# Mutating a minibinder against a Capnocytophaga HmuY family protein

The starting design is a 90-residue helical minibinder aimed at a HmuY family protein from Capnocytophaga. All structures and binding effects described here are computed, and none is measured.

Target sequence: MKLRFVTAALLAGMTLLTVGCNKEKNEPETPTDPYLGYKNLDVKAGNVKEIANLKANTDGEWVYYSLTKGVVEVTTATPTVSNWDVAFSRYHVKTNSGTSGKGQGGAVKTAETDLSKVATASVTASYTVDKPLNVSSFGGGKPGQSRISASPIFEIGHGEGFWSMVKEGILKQAAQKFAEKTVPNFKNLPDAQKETIVNGLIPTLEQNIKPSLVHDNGWLTMDYAQGAVAPTYKYNNWVYEIKTHDGKFAKIQLTDYKNQKNQTGYVTFKYALAKEDGKY

Starting binder sequence: MRFYDEEEEKEYREMGLDIAEIVMAALRRIDELDEIDEGDDEEKNLKYARVLASAIVAAFRIDGMDVDDYDVQEDIYLLALKIVKFYRGL

The predicted pose of the binder on its target:
């Protein structure tokens, strides 16, 4: 019995659209430098800056961003500069800390969804540093590719529709393999008894797997409508605080993952650097 | 596509396998690899998650799901990794 899916037109946002010739509007699809409007900034503490449609969708690349100067480097390797504060690759986020860099960075999630309600930097909070994350993206699609270094604080969650897609045919097979390894003489049991045992294990697998996948604690939640062949993205609008490479404080809110052409992997965010007195 | 093997999908189509049969074949291969591979359990989990993810991508593609999106494939990999860690950690 097959899993039921709706055959549909591609929703991945991979459709190329003709871009009108005009001034820079932070939506380039041309062979020009897509970061030109994001470089050589001079962002002052206490001012809210919005960055729209930052291109972060190139496979295996990270876009390294200084909260004062804008984009500083784009590379598939360790950055050659040290003055970056945050980096993006699709929905993954780095701070300059831990396994991502030698800076004094880190991140913490606030309970706020309104950037203006975070008025004073959380100077005594415990900021989490970047660590190796157990994902396979950005090292290619081949067996043996490494995991990435990123901030676990920003990492996305999934909705209930995602979980619904995995139940029949995947979770049940894992339960069957588990039963084969743990139930004495399982292969020789009557089929009805095997089925009862396997079905009885499914709640155990769900309890152990689902909570780490299905949550709203990241900056977005990715889900699938019933019968859809492409995901949806819900922006949770959490306000995060980060430390810069040199130990200063910022608040940041990621608000979009798509550009004007509905292509995914374009990040929009608002931020402010704390002033010397710790106020935003 | 990160977790797609064209020859693997072609073989599954020629054999007429459904998703349950494809997933079970991948889990059996993981058991075989686990018996002979040396190394750290975390590295083995990542490797075997790619084996399972490739099978799931192929199975979903055979069923008509559009799996070309990088975010969709990463979801499949994250699911596969959770399954492999649970399955091997018992």
């Amino acid at each position: 019995m097959k899993l039921r899916f709706v055959t549909a037109a591609l929703l991945a946002g991979m459709t190329l659209l003709t871009v009108g010739c005009n001034k820079e509007k932070n939506e380039p699809e041309t062979p020009t430098d897509p970061y030109l409007g994001y470089k050589n900034l001079d962002v002052k503490a206490g001012n809210v800056k919005e960055i729209a449609n930052l291109k972060a969708n190139t496979d295996g690349e990270w876009v390294y961003y200084s909260l004062t100067k804008g984009v500083v480097e784009v590379t598939t390797a360790t950055p050659t500069v040290s003055n970056w504060d945050v980096a993006f690759s699709r929905y993954h986020v780095k701070t300059n800390s831990g396994t991502s860099g030698k800076g004094q960075g880190g991140a913490v999630k606030t309970a706020e969804t309104d950037l203006s309600k975070v008025a004073t930097a959380s100077v005594t909070a415990s900021y989490t540093v970047d660590k190796p994350l157990n994902v396979s993206s950005f090292g290619g699609g081949k067996p043996g590719q490494s995991r990435i270094s990123a901030s676990p604080i920003f990492e996305i969650g999934h909705g209930e529709g995602f979980w619904s897609m995995v139940k029949e045919g995947i979770l049940k097979q894992a339960a069957q393999k588990f039963a084969e390894k743990t139930v004495p003489n399982f292969k020789n049991l009557p089929d009805a008894q095997k089925e009862t045992i396997v079905n009885g294990l499914i709640p155990t697998l769900e309890q152990n797997i689902k909570p780490s996948l299905v949550h709203d604690n990241g900056w977005l939640t990715m889900d699938y409508a019933q019968g859809a062949v492409a995901p949806t993205y819900k922006y949770n609008n959490w306000v995060y605080e980060i430390k810069t490479h040199d130990g200063k404080f910022a608040k940041i809110q990621l608000t979009d993952y798509k550009n004007q052409k509905n292509q995914t992997g374009y990040v929009t965010f608002k931020y402010a650097l704390a002033k010397e007195d710790g106020k935003y | 596509m990160r977790f797609y093997d064209e020859e693997e999908e072609k073989e599954y189509r020629e054999m007429g396998l459904d998703i349950a049969e494809i997933v079970m074949a991948a889990l059996r291969r993981i058991d075989e690899l686990d018996e002979i591979d040396e190394g750290d359990d975390e590295e083995k989990n990542l490797k075997y998650a790619r084996v399972l993810a490739s099978a799931i991508v192929a199975a979903f593609r055979i069923d008509g799901m559009d799996v070309d999106d990088y975010d969709v494939q990463e979801d499949i990999y994250l699911l596969a990794l959770k399954i492999v860690k649970f399955y091997r950690g018992l």

The binder's fourth helix runs along the target. At one end, Asp71, Glu74 and Asp75 meet target residues Arg90, His92 and His158, respectively. At the other, Phe86, Tyr87 and the trailing Leu90 rest against target helices. The second helix lies over target Ile170, Gln173 and Lys177, while the third reaches target Asn134 and Arg147.

## p.Leu81Met

The model suggests that p.Leu81Met leaves affinity about where it was. Both side chains, in the binder's fourth helix, lie against target Asn134. Methionine is a more flexible hydrophobe of similar size and finds no new partner. The starting design stays.

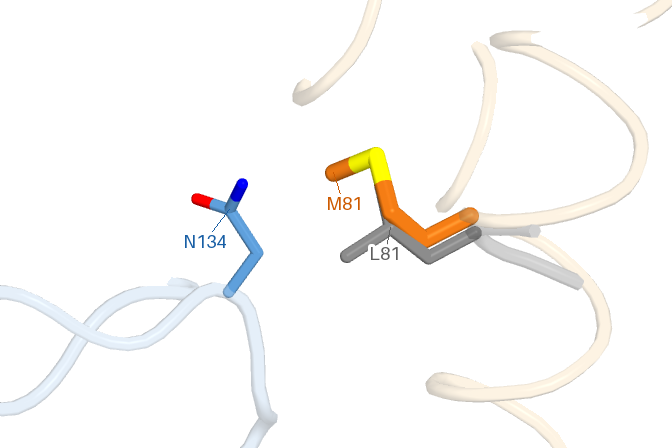
Binder p.Leu81Met beside target Asn134, with the old side chain gray, the new one orange and target residues blue. Only one of the repeated predictions is pictured each time, with dashes for its possible hydrogen bonds; the text follows the consensus of the predictions, so the two can differ.

## p.Leu46Phe

In this model, p.Leu46Phe appears to make the binder better at binding the target. Leucine in the third helix touches target Asn134 and Arg147; phenylalanine keeps both and adds Ser146. The broad ring plausibly covers more of this polar surface. This becomes the best design so far.

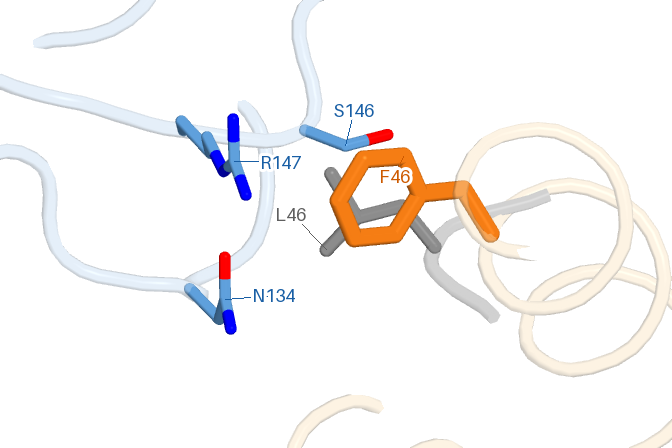
Binder p.Leu46Phe with target Asn134, Ser146 and Arg147.

## p.Met24Gln, p.Phe46Gln and p.Asp71Val

With p.Met24Gln, p.Phe46Gln and p.Asp71Val, we'd expect far weaker binding than with the best design so far. In the second helix, Gln24 trades methionine's wider contact for hydrogen bonding to target Gln173. Gln46 bonds to target Ser146 but leaves Asn134 and Arg147.

Val71 cannot reproduce aspartate's salt bridge to target Arg90 or its hydrogen bonds to Tyr233 and Tyr257. That loss is a likely cost, though it is not tested alone. All three mutations are dropped.

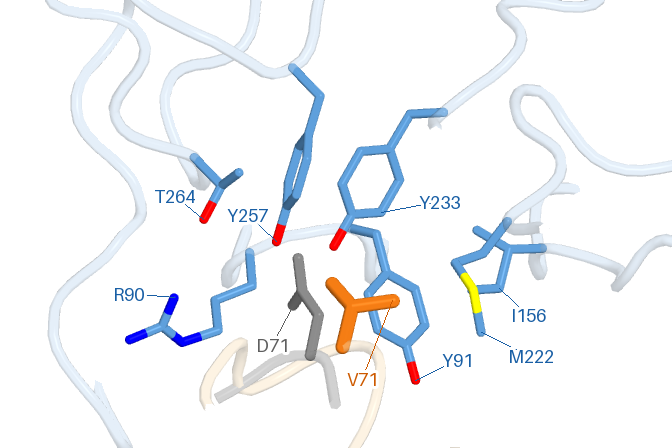
Binder p.Asp71Val among target residues including Arg90, Tyr91, Tyr233 and Tyr257.

## p.Ile19Met and p.Phe46Leu

Together, p.Ile19Met and p.Phe46Leu are predicted to be unfavorable for binding. Met19, in the second helix, touches target Gly169 just as isoleucine does. Leu46 keeps only target Ser146, giving up Asn134 and Arg147. The decline fits the earlier gain from phenylalanine, although Met19 may contribute. Neither is kept.

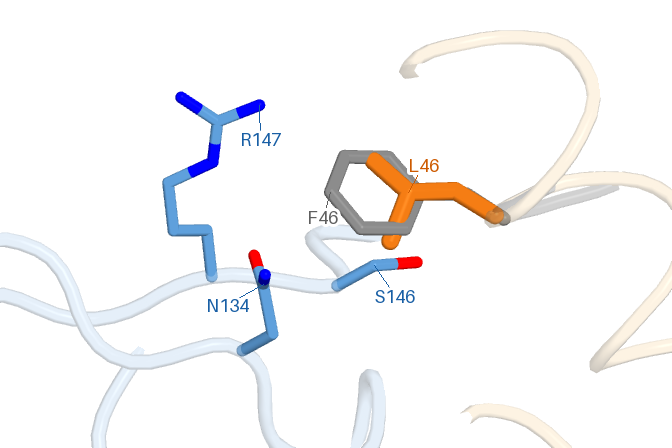
Binder p.Phe46Leu with target Asn134, Ser146 and Arg147.

## p.Asp75Glu and p.Lys82Leu

The variant with p.Asp75Glu and p.Lys82Leu roughly matches the best design so far in predicted affinity. The longer Glu75 keeps a hydrogen bond to target His158 and swaps Tyr224 for Tyr91 as a bonding partner. Leu82 loses lysine's hydrogen bond to target Ser212 but still lies against Ile209 and Leu213, suggesting that lysine's carbon chain does much of the work. The pair is not retained.

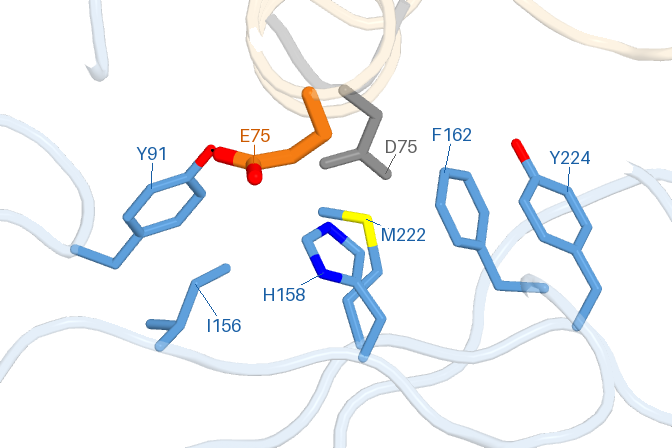
Binder p.Asp75Glu among target residues including Tyr91, His158 and Tyr224.

## p.Glu42Lys, p.Tyr77His and p.Phe86Trp

For p.Glu42Lys, p.Tyr77His and p.Phe86Trp, the computed verdict is destabilizing for binding. Lys42, in the third helix, replaces a salt bridge to target Arg147 with a nearby like charge. His77 hydrogen-bonds to the backbone of target Ser136 but loses Val135, and Trp86 exchanges target Thr204 for Ala174. Repulsion is the simplest explanation, though the three effects cannot be separated. The set is discarded.

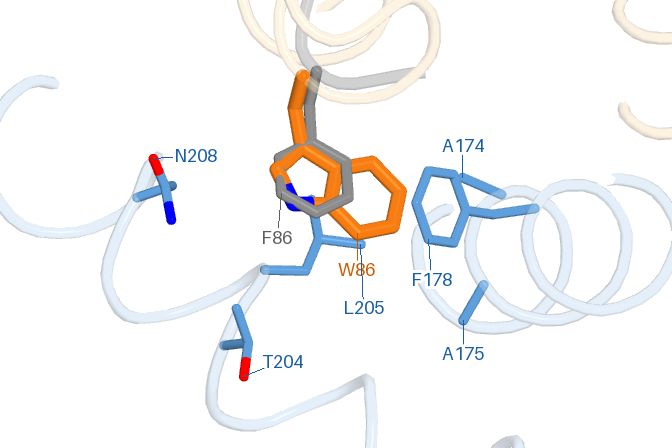
Binder p.Phe86Trp among target residues including Ala174, Phe178, Leu205 and Asn208.

## p.Asp63Glu and p.Tyr87Leu

The model suggests that p.Asp63Glu with p.Tyr87Leu leaves affinity far higher than before. Position 63, in the third helix, has no lasting target contact with either acid. Leu87 stays against target Lys177, gains Phe178 and hydrogen-bonds to Lys181 through the backbone. Elsewhere, binder Arg28 gains a salt bridge to target Glu180.

A nonpolar fit beside Phe178 may help, but the contacts do not clearly explain so large a gain. Both mutations enter the best design so far.

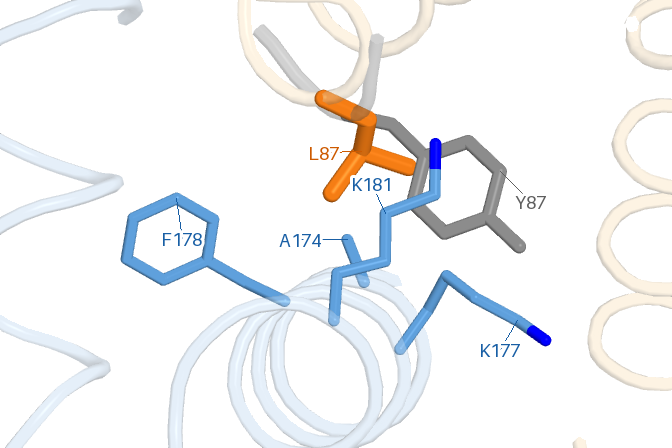
Binder p.Tyr87Leu with target Ala174, Lys177, Phe178 and Lys181.

## p.Leu78Ile and p.Lys85Met

In this model, p.Leu78Ile and p.Lys85Met appear to leave binding no better or worse. Ile78 preserves leucine's hydrophobic contact with target Val135. Lys85 only grazes target Asn134, and Met85 has no consistent partner, so little seems at stake there. Neither is carried forward.

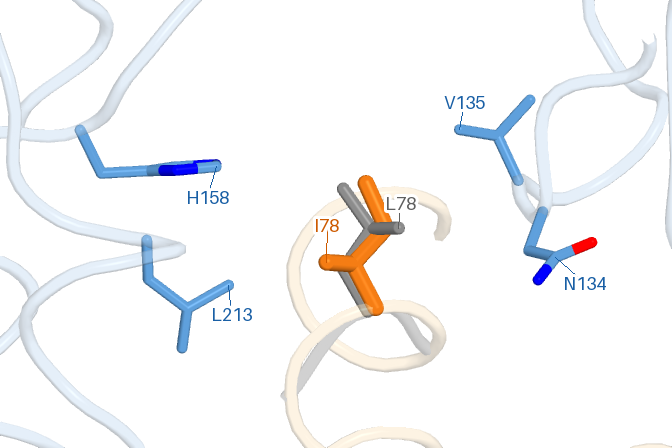
Binder p.Leu78Ile with target Asn134, Val135, His158 and Leu213.

## p.Asp66Asn, p.Leu79His and p.Leu87Tyr

With p.Asp66Asn, p.Leu79His and p.Leu87Tyr, we'd expect stronger binding than with the best design so far. The binder shifts on the target. Asn66, in the loop before the fourth helix, loses a backbone hydrogen bond to target Val229. Where Leu79 touches target Val166, His79 meets His158, Phe162 and Leu213, a partly aromatic patch that may suit a ring.

The restored Tyr87 now hydrogen-bonds to target Gln173 and lies along Ala174 and Lys177, so the preferred residue here may depend on the pose. No single mutation can take the credit, and all three are kept.

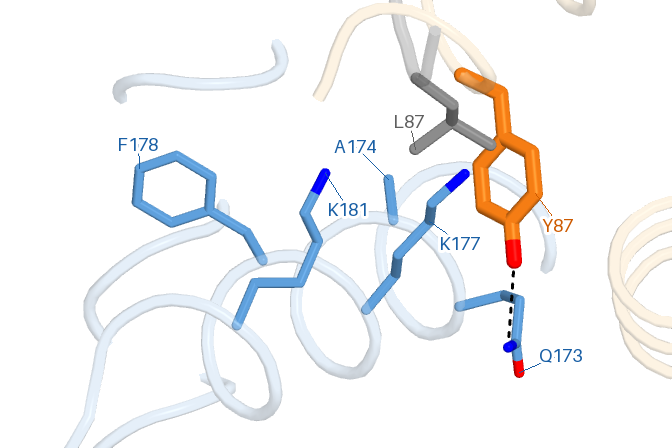
Binder p.Leu87Tyr among target residues including Gln173, Ala174 and Lys177.

## p.Ile19His and p.Val72Trp

Combined, p.Ile19His and p.Val72Trp are predicted to be neutral for binding. His19 trades nonpolar contact with target Met165 and Val166 for a hydrogen bond to the Met165 backbone. Trp72 keeps valine's partners, target Tyr224 and Pro231, and spreads over Ala228, Val229 and Ala230. The added coverage either matters little or is offset at position 19. Neither is adopted.

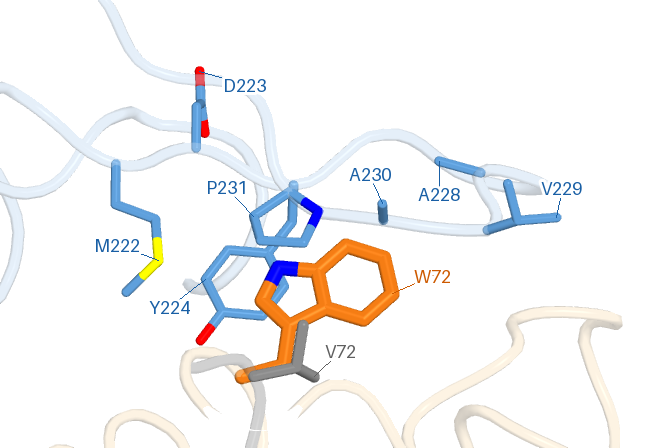
Binder p.Val72Trp among target residues including Tyr224, Val229 and Pro231.

## p.Leu27Asn, p.Asn66Ala and p.Ile83Val

The variant with p.Leu27Asn, p.Asn66Ala and p.Ile83Val falls far below the best design so far in predicted affinity. It cannot be placed reliably on the target, so its contacts are unknown. Beforehand, Leu27 and Ile83 both touch target Ile170, while Asn66 only brushes Val229. Making one hydrophobe polar and shortening the other could undermine their shared patch. The mutations are dropped.

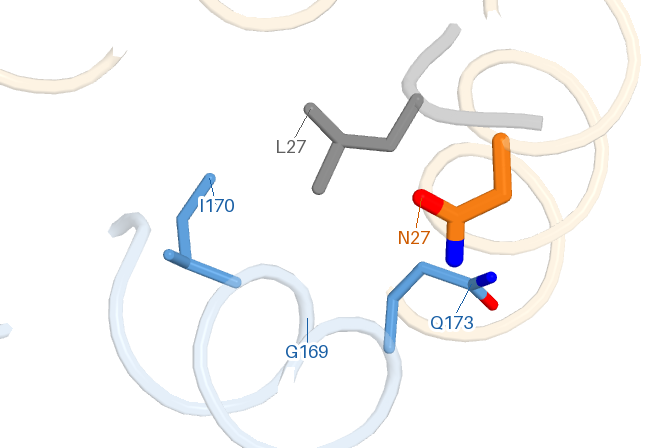
Binder p.Leu27Asn, laid onto the earlier design's pose, with target Gly169, Ile170 and Gln173.

## p.Glu74Ile

For p.Glu74Ile alone, the computed verdict is strongly destabilizing for binding. Glu74, in the fourth helix, hydrogen-bonds to target Tyr91 and His92 and fits against Ser136 and Phe138. Isoleucine is shorter, cannot make those bonds and makes only glancing contact. The site appears to need glutamate's reach and polar tip, and Glu74 stays.

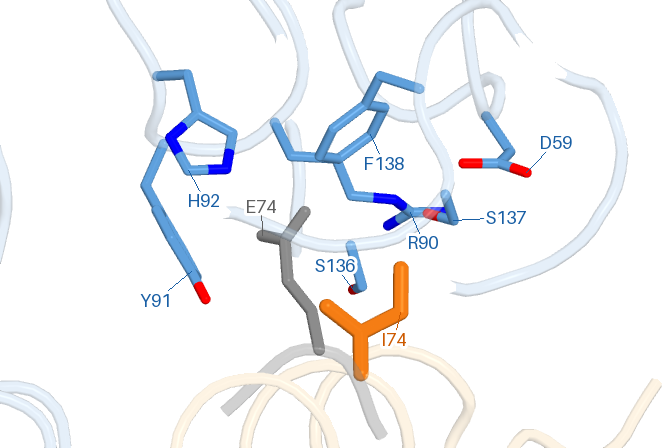
Binder p.Glu74Ile among target residues including Tyr91, His92, Ser136 and Phe138.

## p.Phe46Thr and p.Tyr77Gln

The model suggests that p.Phe46Thr with p.Tyr77Gln leaves affinity roughly unchanged. Thr46 touches target Pro143 instead of Asn134, Gly144 and Arg147. Gln77 keeps target Ser136 and gains Phe138, but loses Val135 and a hydrogen bond to Ser146. Phenylalanine's earlier advantage over leucine therefore does not make a ring essential in this setting; the contacts leave the reason unclear. The pair is not kept.

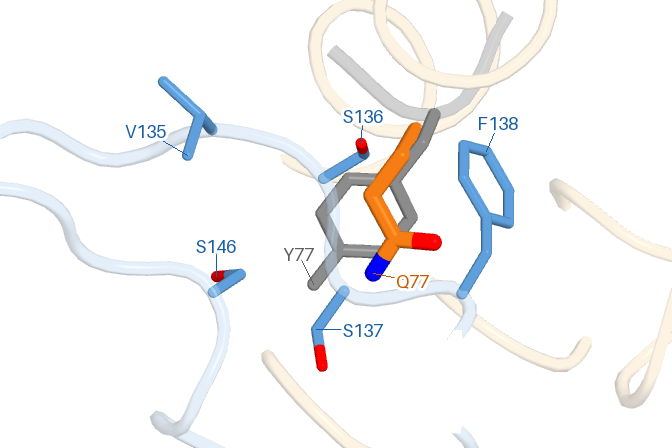
Binder p.Tyr77Gln among target residues including Val135, Ser136, Phe138 and Ser146.

## p.Lys47Thr, p.Tyr77Asn and p.Leu90Trp

In this model, p.Lys47Thr, p.Tyr77Asn and p.Leu90Trp appear to leave binding about the same. Position 47, in the third helix, makes no stable target contact either way. Of tyrosine's partners, Asn77 retains only target Ser136. The terminal Trp90 keeps target Phe178 and trades Ala174 for Leu205 and Asn208, possibly offsetting the loss at position 77. None is retained.

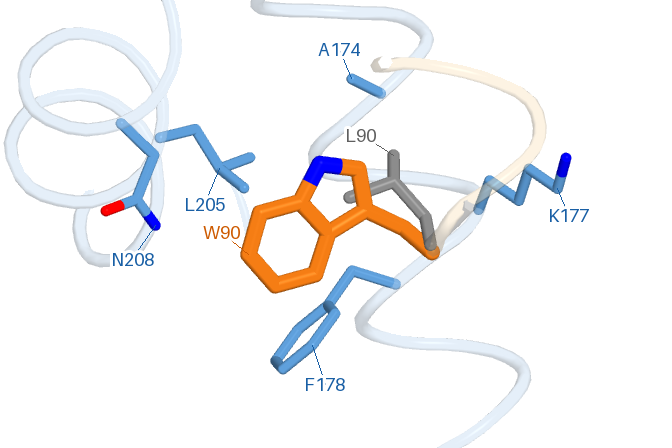
Binder p.Leu90Trp among target residues including Phe178, Leu205 and Asn208.

## The best design and what the target wants

The best design overall carries p.Leu46Phe, p.Asp63Glu, p.Asp66Asn and p.Leu79His, with position 87 back at tyrosine. It is predicted to bind far better than the starting design, with a confidently modelled interface.

Final binder sequence: MRFYDEEEEKEYREMGLDIAEIVMAALRRIDELDEIDEGDDEEKNFKYARVLASAIVAAFRIEGMNVDDYDVQEDIYLHALKIVKFYRGL

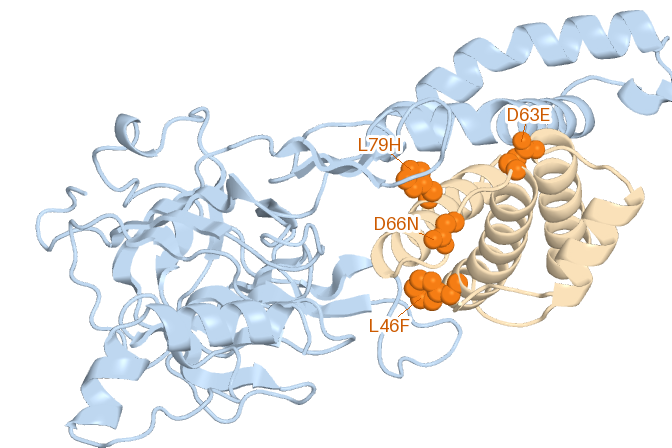
The final complex, with the target pale blue, the binder pale orange and side chains that differ from the start as orange spheres.

The predictions favor acidic side chains on the binder's fourth helix. Glu74, facing target Tyr91 and His92, has the clearest support. Asp71, facing target Arg90, Tyr233 and Tyr257, also looks important, while position 75 appears to accept either acid beside target His158.

They also favor keeping hydrophobic Leu27 and Ile83 over target Ile170, and Glu42 opposite target Arg147, although that evidence comes from combined mutations. Phenylalanine beats leucine at position 46 without being indispensable. His79 near target Phe162 and Tyr87 near target Gln173 are favored as part of a set that shifts the pose. Binder positions 78, 81 and 82 seem to tolerate other hydrophobes.

The predictions argue against replacing the acids at 71 or 74 with hydrophobes, placing positive charge beside target Arg147, or thinning the nonpolar cover on target Ile170. Extra bulk is no guarantee either: none of the tryptophan variants improves predicted binding.